# Mutating a nanobody against Drosophila CG30010

The target was the UPF0598 protein CG30010 of Drosophila melanogaster, or possibly one domain of it: MLFLDDAKMKNFTSCFKEKDFLKFFFNRLRLNKTSRYESEFPYISLCGRERNFIRCDDTPVVFTEQLRKDDTEVLSYAHAGQVLTLPYEPHKLYMDPRNGRVYHPAAPQVGGIGLVRSKLAIELSQHFEFLAGEASPTHFQWNGERLELQNEWVNNTQRFPMNEDCK

The starting nanobody was: QGQLVESGGGLVQPGGSLRLSCADAGDISIYAQMAWYRQAPGKERELVARIFPYLPDLYADFVKGRFTISRDNAKSTLYLQMNSLKPEDTAMYYCARWTRGPPAETYWGQGTRVTVSA

Predicted structure:
Amino acid sequence: MLFLDDAKMKNFTSCFKEKDFLKFFFNRLRLNKTSRYESEFPYISLCGRERNFIRCDDTPVVFTEQLRKDDTEVLSYAHAGQVLTLPYEPHKLYMDPRNGRVYHPAAPQVGGIGLVRSKLAIELSQHFEFLAGEASPTHFQWNGERLELQNEWVNNTQRFPMNEDCK
Amino acid sequence: QGQLVESGGGLVQPGGSLRLSCADAGDISIYAQMAWYRQAPGKERELVARIFPYLPDLYADFVKGRFTISRDNAKSTLYLQMNSLKPEDTAMYYCARWTRGPPAETYWGQGTRVTVSA
Repeated sequence: MLFLDDAKMKNFTSCFKEKDFLKFFFNRLRLNKTSRYESEFPYISLCGRERNFIRCDDTPVVFTEQLRKDDTEVLSYAHAGQVLTLPYEPHKLYMDPRNGRVYHPAAPQVGGIGLVRSKLAIELSQHFEFLAGEASPTHFQWNGERLELQNEWVNNTQRFPMNEDCK
Repeated sequence: QGQLVESGGGLVQPGGSLRLSCADAGDISIYAQMAWYRQAPGKERELVARIFPYLPDLYADFVKGRFTISRDNAKSTLYLQMNSLKPEDTAMYYCARWTRGPPAETYWGQGTRVTVSA
């Protein structure tokens, strides 16, 4: 759930169910570099002359399902179906060894990383392979291929989780 | 530093059952992930089952529903219930756990032997 600086908290999720609004909102979502409320609200979304200051439990981009679009596989986020998607990069799936949460690359403007929601993470985790002695998965089985996971991209990302288990 | 102690291995007939235990003297909160691995003579150590805080238990394909991993946080003990045992399950069984990173350190137990033969 996202919180706005000046938002009435009631029925905020109903506003986010409109796909055209979600597309507008996420296209304008950025890391908060305004020098205002950065510790409280790591993200902003621009709406005309207004700045919507935003805080999330983990990441603002949350991947909710895997779809096909134009003969490629994509991850959809924010429950927006085909409207909000990013290319699926299975070799870049990252499981945080401290808590088991699964992440995937997202736009650099919002920190470069998005959470894979629990239901999707559960489905994907069945394909993880762990070599002996490894705390993180080392390989991923995808379409009959054994992909080596590449997690170096995580080092160049930013997250602002509210829960210490995610820090 | 924590000491992992496996028990419950032994000799069993094909089709039999064993329950392996892995007791840990340490605080369970430092073990987000725990697992059972096995190593047969002449083979590499391979995953049997792995338990996570937010993901479903993961089982190797050869388990095929015969084994169940579980843990009792109050007793700081990890279990592996092994049913319908086959001669191919003959191996040294190890429990493992990982400290929070980075880097996460791997701690192995000393192992308990399971032998399945007629």

The site comprised target residues Met95 to Val102, a helix bearing Ala121, Ile122 and Ser125, and a loop from Phe130 to Ala135. Numbering is sequential along each chain, and residues below belong to the nanobody unless assigned to the target. Each round mutated the parent, meaning the best design so far. All structures and outcomes were computed, and none was tested experimentally.

Round 1. With tyrosine in place of Leu58 and valine in place of Thr106, predicted binding was far weaker. Leu58, in CDR2, had rested against target Gln126 and Phe130, while Thr106, in CDR3, had hydrogen-bonded to the target's Gly133 backbone. No reliable pose emerged to explain the loss.

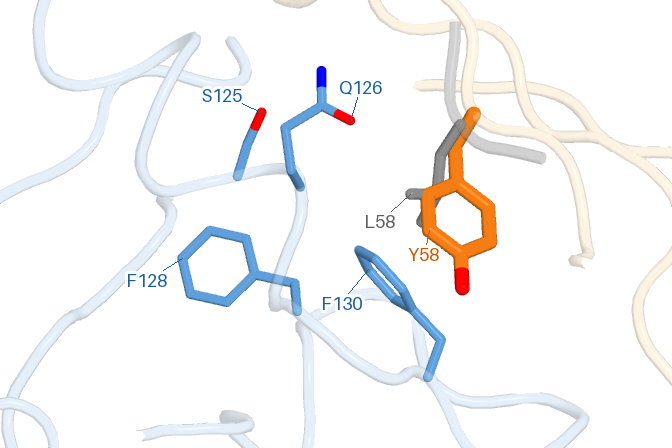
Tyrosine replacing Leu58 near target Gln126 and Phe130, with the old side chain gray, the new orange and target residues blue. Here and below, any dashes link polar atoms that lie close in one sampled model; the text goes by what most predictions agree on, which may be fewer bonds.

Round 2. Valine in place of Phe52 and glutamine in place of Pro56 strengthened predicted binding, and this design became the parent. Valine kept target Met95 but gave up Phe130, and glutamine stayed against target Ile122. Leu55 left target Met95 and Val102 for Ile122, suggesting that a less bulky, less rigid CDR2 settled better against the helix.

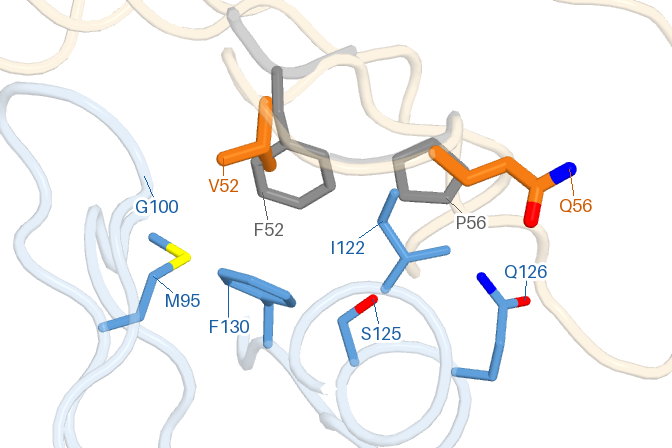
Valine replacing Phe52 and glutamine replacing Pro56, near target Met95, Ile122 and Phe130.

Round 3. Tryptophan in place of Gln33 and methionine in place of Arg50 made predicted binding much weaker. Gln33, in CDR1, had hydrogen-bonded to the target backbone at Pro97 and Ala135, and Arg50 at target Glu134 and Ala135. The greasier replacements probably could not reproduce those bonds, though their placement was uncertain.

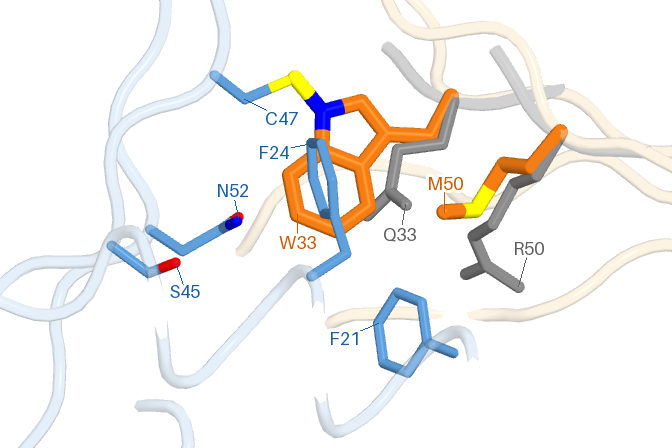
Tryptophan replacing Gln33 and methionine replacing Arg50, parent overlaid, near target Phe21 and Phe24.

Round 4. Tyrosine in place of Leu58, with alanine in place of Arg100, also left predicted binding far weaker. Tyrosine lost leucine's hold on target Ser125 and Phe130, whereas position 100 only grazed the target before and after. The nanobody shifted, losing contacts with target Met95 and Ala132, perhaps because the ring fitted poorly.

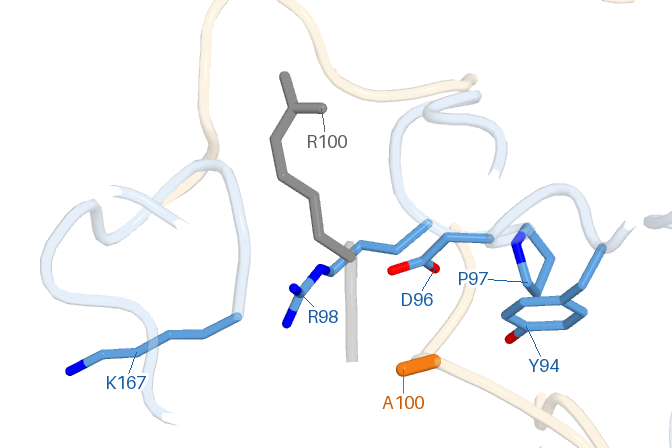
Alanine replacing Arg100, parent overlaid, near target Pro97 and Arg98.

Round 5. Leucine in place of Gln56, threonine in place of Asp57 and valine in place of Thr106 greatly weakened predicted binding. The originals had respectively contacted target Ile122, brushed Gln126 and bonded to Gly133. Without a dependable pose, the cause remained unclear.

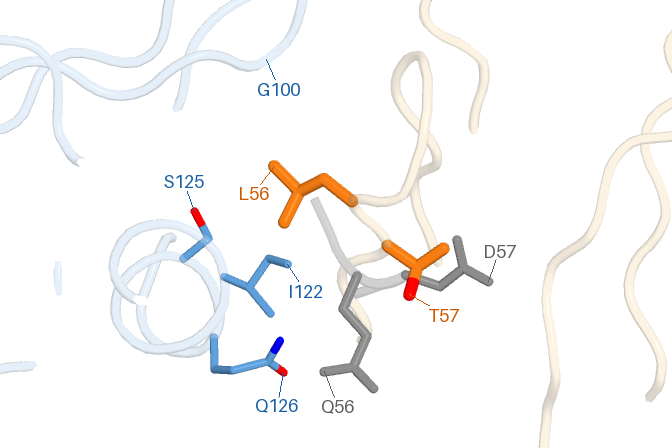
Leucine replacing Gln56 and threonine replacing Asp57, near target Ile122 and Gln126.

Round 6. With isoleucine in place of both Leu58 and Ala104, and valine in place of Thr106, predicted binding was stronger, and all three were carried forward. Ile58 retained target Ser125 and Phe130, while Ile104 reached target Pro97, plausibly burying more nonpolar surface. Valine surrendered the hydrogen bond to the target's Gly133 backbone, but Trp98 gained one there.

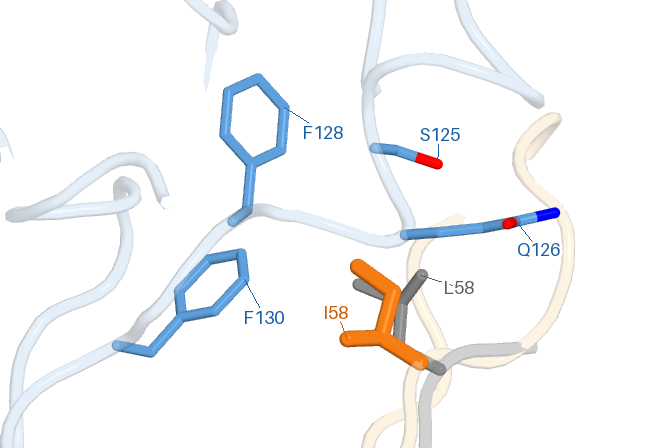
Isoleucine replacing Leu58, near target Ser125 and Phe130.

Round 7. Serine in place of Ile58, histidine in place of Trp98 and leucine in place of Ile104 gave far weaker predicted binding. The isoleucines had covered target Ser125, Phe130 and Pro97, and tryptophan had lain along target Gly133 to Ala135. Smaller side chains at 58 and 98 may have sacrificed packing, but the new pose was unreliable.

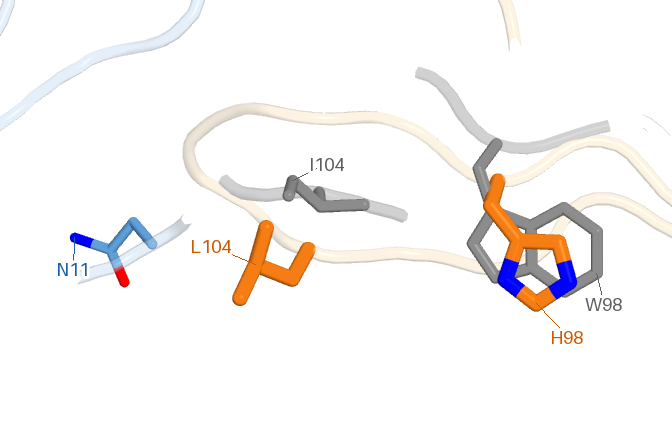
Histidine replacing Trp98 and leucine replacing Ile104, parent overlaid, near target Asn11.

Round 8. Lysine in place of both Arg50 and Trp98 weakened predicted binding sharply. Each original had combined packing with a hydrogen bond to the target's Phe130 to Ala135 loop. No convincing pose formed, suggesting that a flexible amine could not stand in for these flat hydrogen-bond donors.

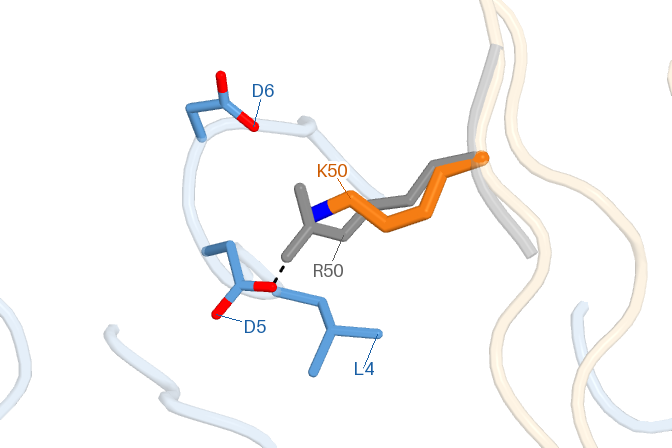
Lysine replacing Arg50, parent overlaid, near target Leu4, Asp5 and Asp6.

Round 9. Glutamate in place of Pro53 and threonine in place of Gly101 made predicted binding slightly stronger, giving a new parent. Position 53 still only skimmed the target, and 101 still had no stable contact. The benefit may have been indirect: Tyr54 gained a backbone-to-backbone hydrogen bond with target Asn99 and contact with target Arg101, while Val52 reached target Gly100.

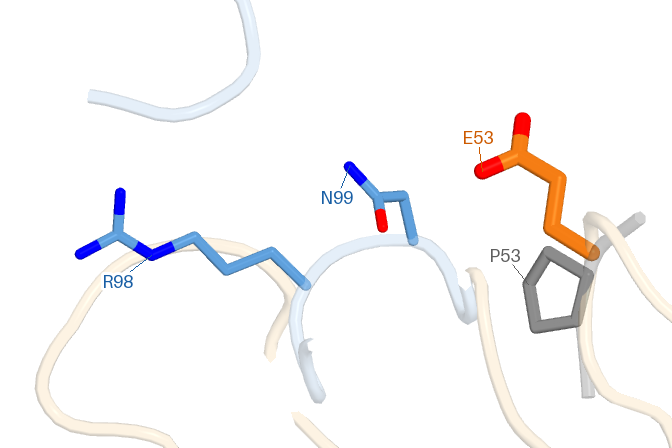
Glutamate replacing Pro53, near target Arg98 and Asn99.

Round 10. With proline in place of Gln56 and alanine in place of Ile104, predicted binding became much weaker. Proline still met target Ile122, but Leu55 no longer did. Alanine scarcely reached target Pro97 and Ala135, which isoleucine had covered, so either reversion could have contributed.

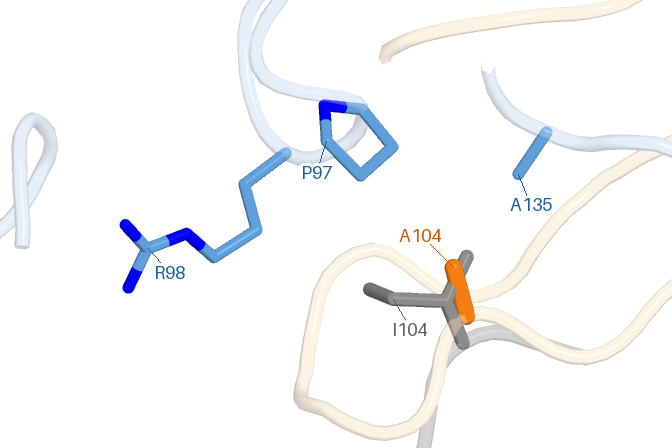
Alanine replacing Ile104, near target Pro97 and Ala135.

Round 11. Serine in place of Trp98 and tryptophan in place of Arg100 left predicted binding far weaker. The originals had hydrogen-bonded to the target backbone at Gly133 and Arg98, respectively. The variant could not be placed reliably, and serine was probably too small to replace tryptophan's broad packing face.

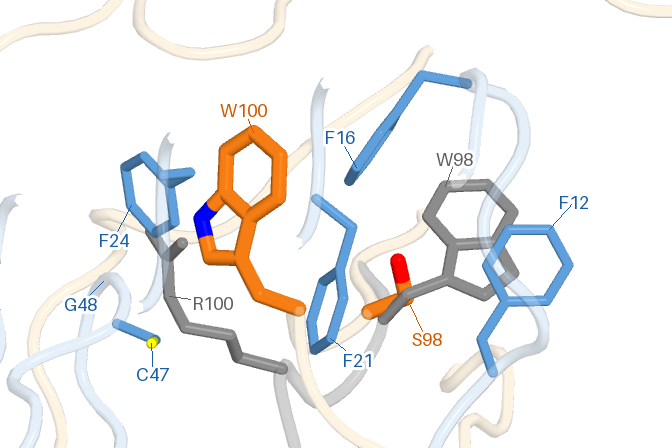
Serine replacing Trp98 and tryptophan replacing Arg100, parent overlaid, near target Phe16 and Phe21.

Round 12. Asparagine in place of Val52, phenylalanine in place of Leu55 and threonine in place of Ile58 greatly weakened predicted binding. These aliphatic residues had covered the target's Met95, helix and Phe130. Added polarity or bulk may have spoiled that fit, although no trustworthy pose showed how.

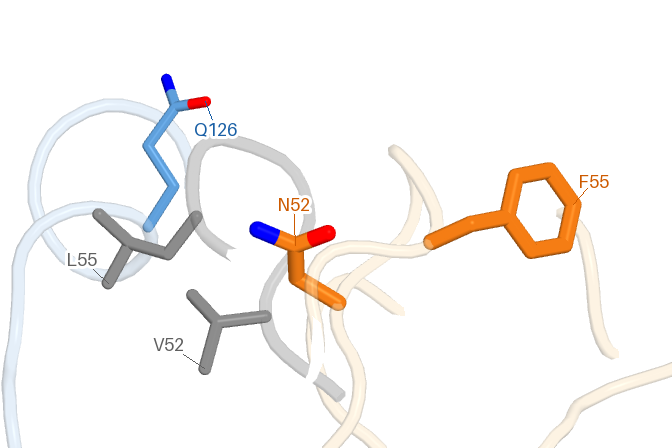
Asparagine replacing Val52 and phenylalanine replacing Leu55, parent overlaid, near target Gln126.

Round 13. Leucine in place of Arg50 and glutamate in place of Pro102 gave weaker predicted binding. Leucine preserved packing against target Phe130 but could not hydrogen-bond to target Glu134. Glutamate lost proline's contact with target Arg98, forming no steady salt bridge despite the opposite charges.

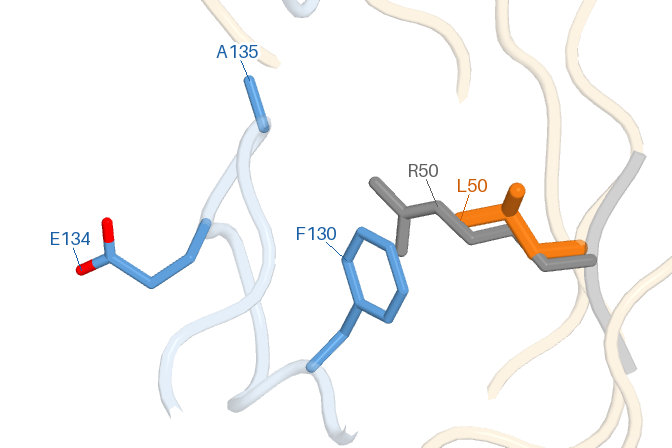
Leucine replacing Arg50, near target Phe130 and Glu134.

Round 14. With valine in place of Arg50, asparagine in place of Val52 and serine in place of Val106, predicted binding was far weaker. The mutations removed the hydrogen-bond donor to target Glu134 and put polar groups where valines had met target Met95 and Gly133. An uncertain pose left their separate effects unresolved.

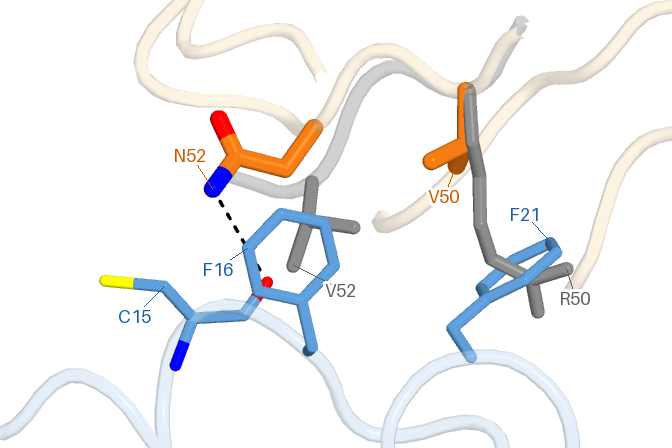
Valine replacing Arg50 and asparagine replacing Val52, parent overlaid, near target Cys15, Phe16 and Phe21.

Round 15. Phenylalanine in place of Val52 and proline in place of Gln56 made predicted binding much weaker. Reversing round 2 added contacts with target Phe130 and Gln126, and Arg100 gained a salt bridge to target Asp165. However, framework Tyr37 lost its hydrogen bonds to the target backbone at Phe130 and Leu131, which may have mattered more.

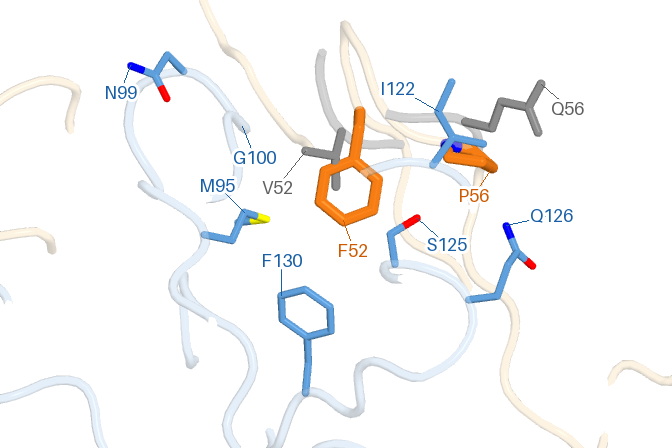
Phenylalanine replacing Val52 and proline replacing Gln56, near target Met95, Ile122 and Phe130.

Round 16. Aspartate in place of Glu53, leucine in place of Gln56 and alanine in place of Ile104 left predicted binding essentially unchanged, so the parent stayed. Aspartate met target Asn99, and leucine spread across target Met95, Gly100, Ile122 and Ser125. These gains perhaps offset the lost packing at 104 and the lost Tyr54 backbone bond.

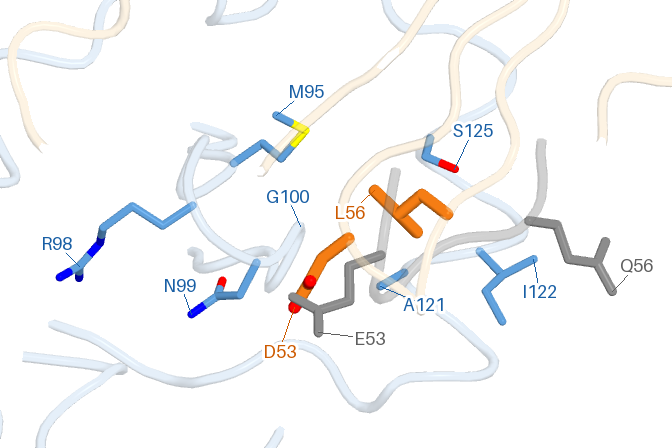
Aspartate replacing Glu53 and leucine replacing Gln56, near target Met95, Asn99 and Ile122.

Round 17. Phenylalanine in place of Val52 and glutamate in place of Val106 weakened predicted binding severely. The valines had sat against target Met95, Gly100 and Gly133. Extra bulk or a buried charge could have disturbed these close approaches, but the pose was too doubtful to tell.

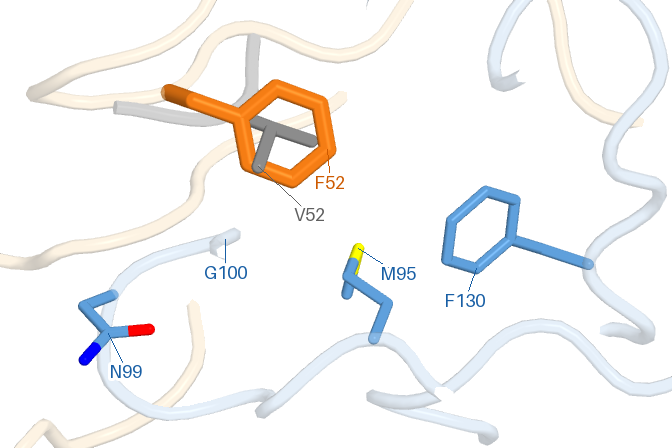
Phenylalanine replacing Val52, near target Met95, Gly100 and Phe130.

Round 18. With phenylalanine in place of both Tyr54 and Ile104, predicted binding was about the same, and the parent was retained. Phe54 kept the backbone bond to target Asn99, which required no hydroxyl. Phe104 covered target Pro97 and Ala135 as isoleucine had, and also reached target Arg98.

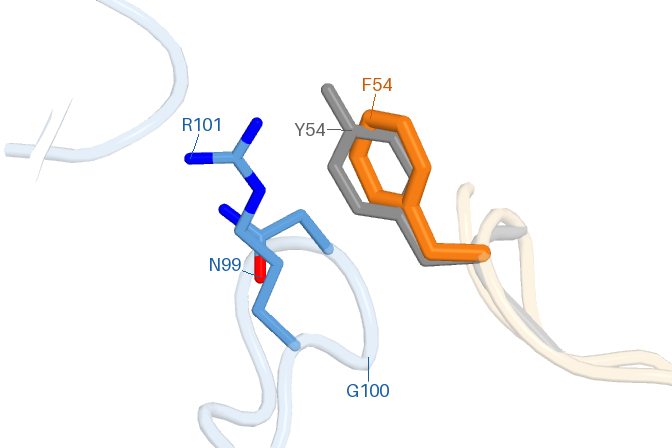
Phenylalanine replacing Tyr54, near target Asn99, Gly100 and Arg101.

The best design came from round 9, with far stronger predicted binding than the start. It carried Val52, Glu53, Gln56, Ile58, Thr101, Ile104 and Val106: QGQLVESGGGLVQPGGSLRLSCADAGDISIYAQMAWYRQAPGKERELVARIVEYLQDIYADFVKGRFTISRDNAKSTLYLQMNSLKPEDTAMYYCARWTRTPPIEVYWGQGTRVTVSA

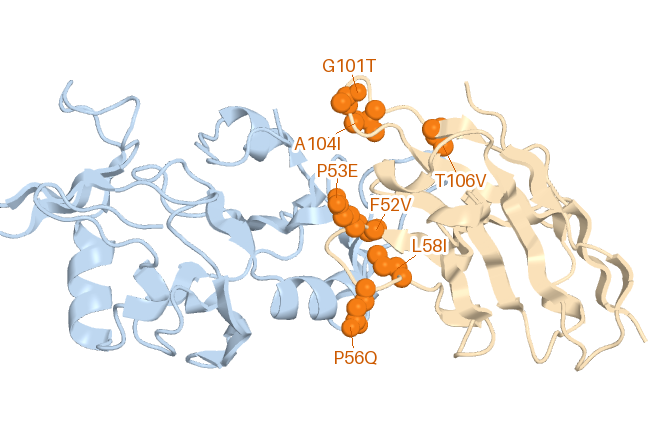
The final complex, with the target pale blue, the nanobody pale orange and mutated side chains as orange spheres.

The predictions favored a binder that hydrogen-bonded to the target's exposed loop backbone through Gln33, Tyr37, Arg50, Trp98 and Arg100. Around these, they favored aliphatic packing: Val52 on target Met95, Leu55 on the helix, Ile58 on target Phe130 and Val106 on target Gly133. Tyrosine or phenylalanine suited position 54, and isoleucine or phenylalanine suited 104, over target Pro97. Position 56 accepted glutamine or, in one combination, leucine.

Because mutations always came in groups, these individual preferences remained inferences. The predictions argued against replacing Arg50 or Trp98, restoring proline at 56, putting phenylalanine or asparagine at 52, and putting tyrosine or a small polar residue at 58.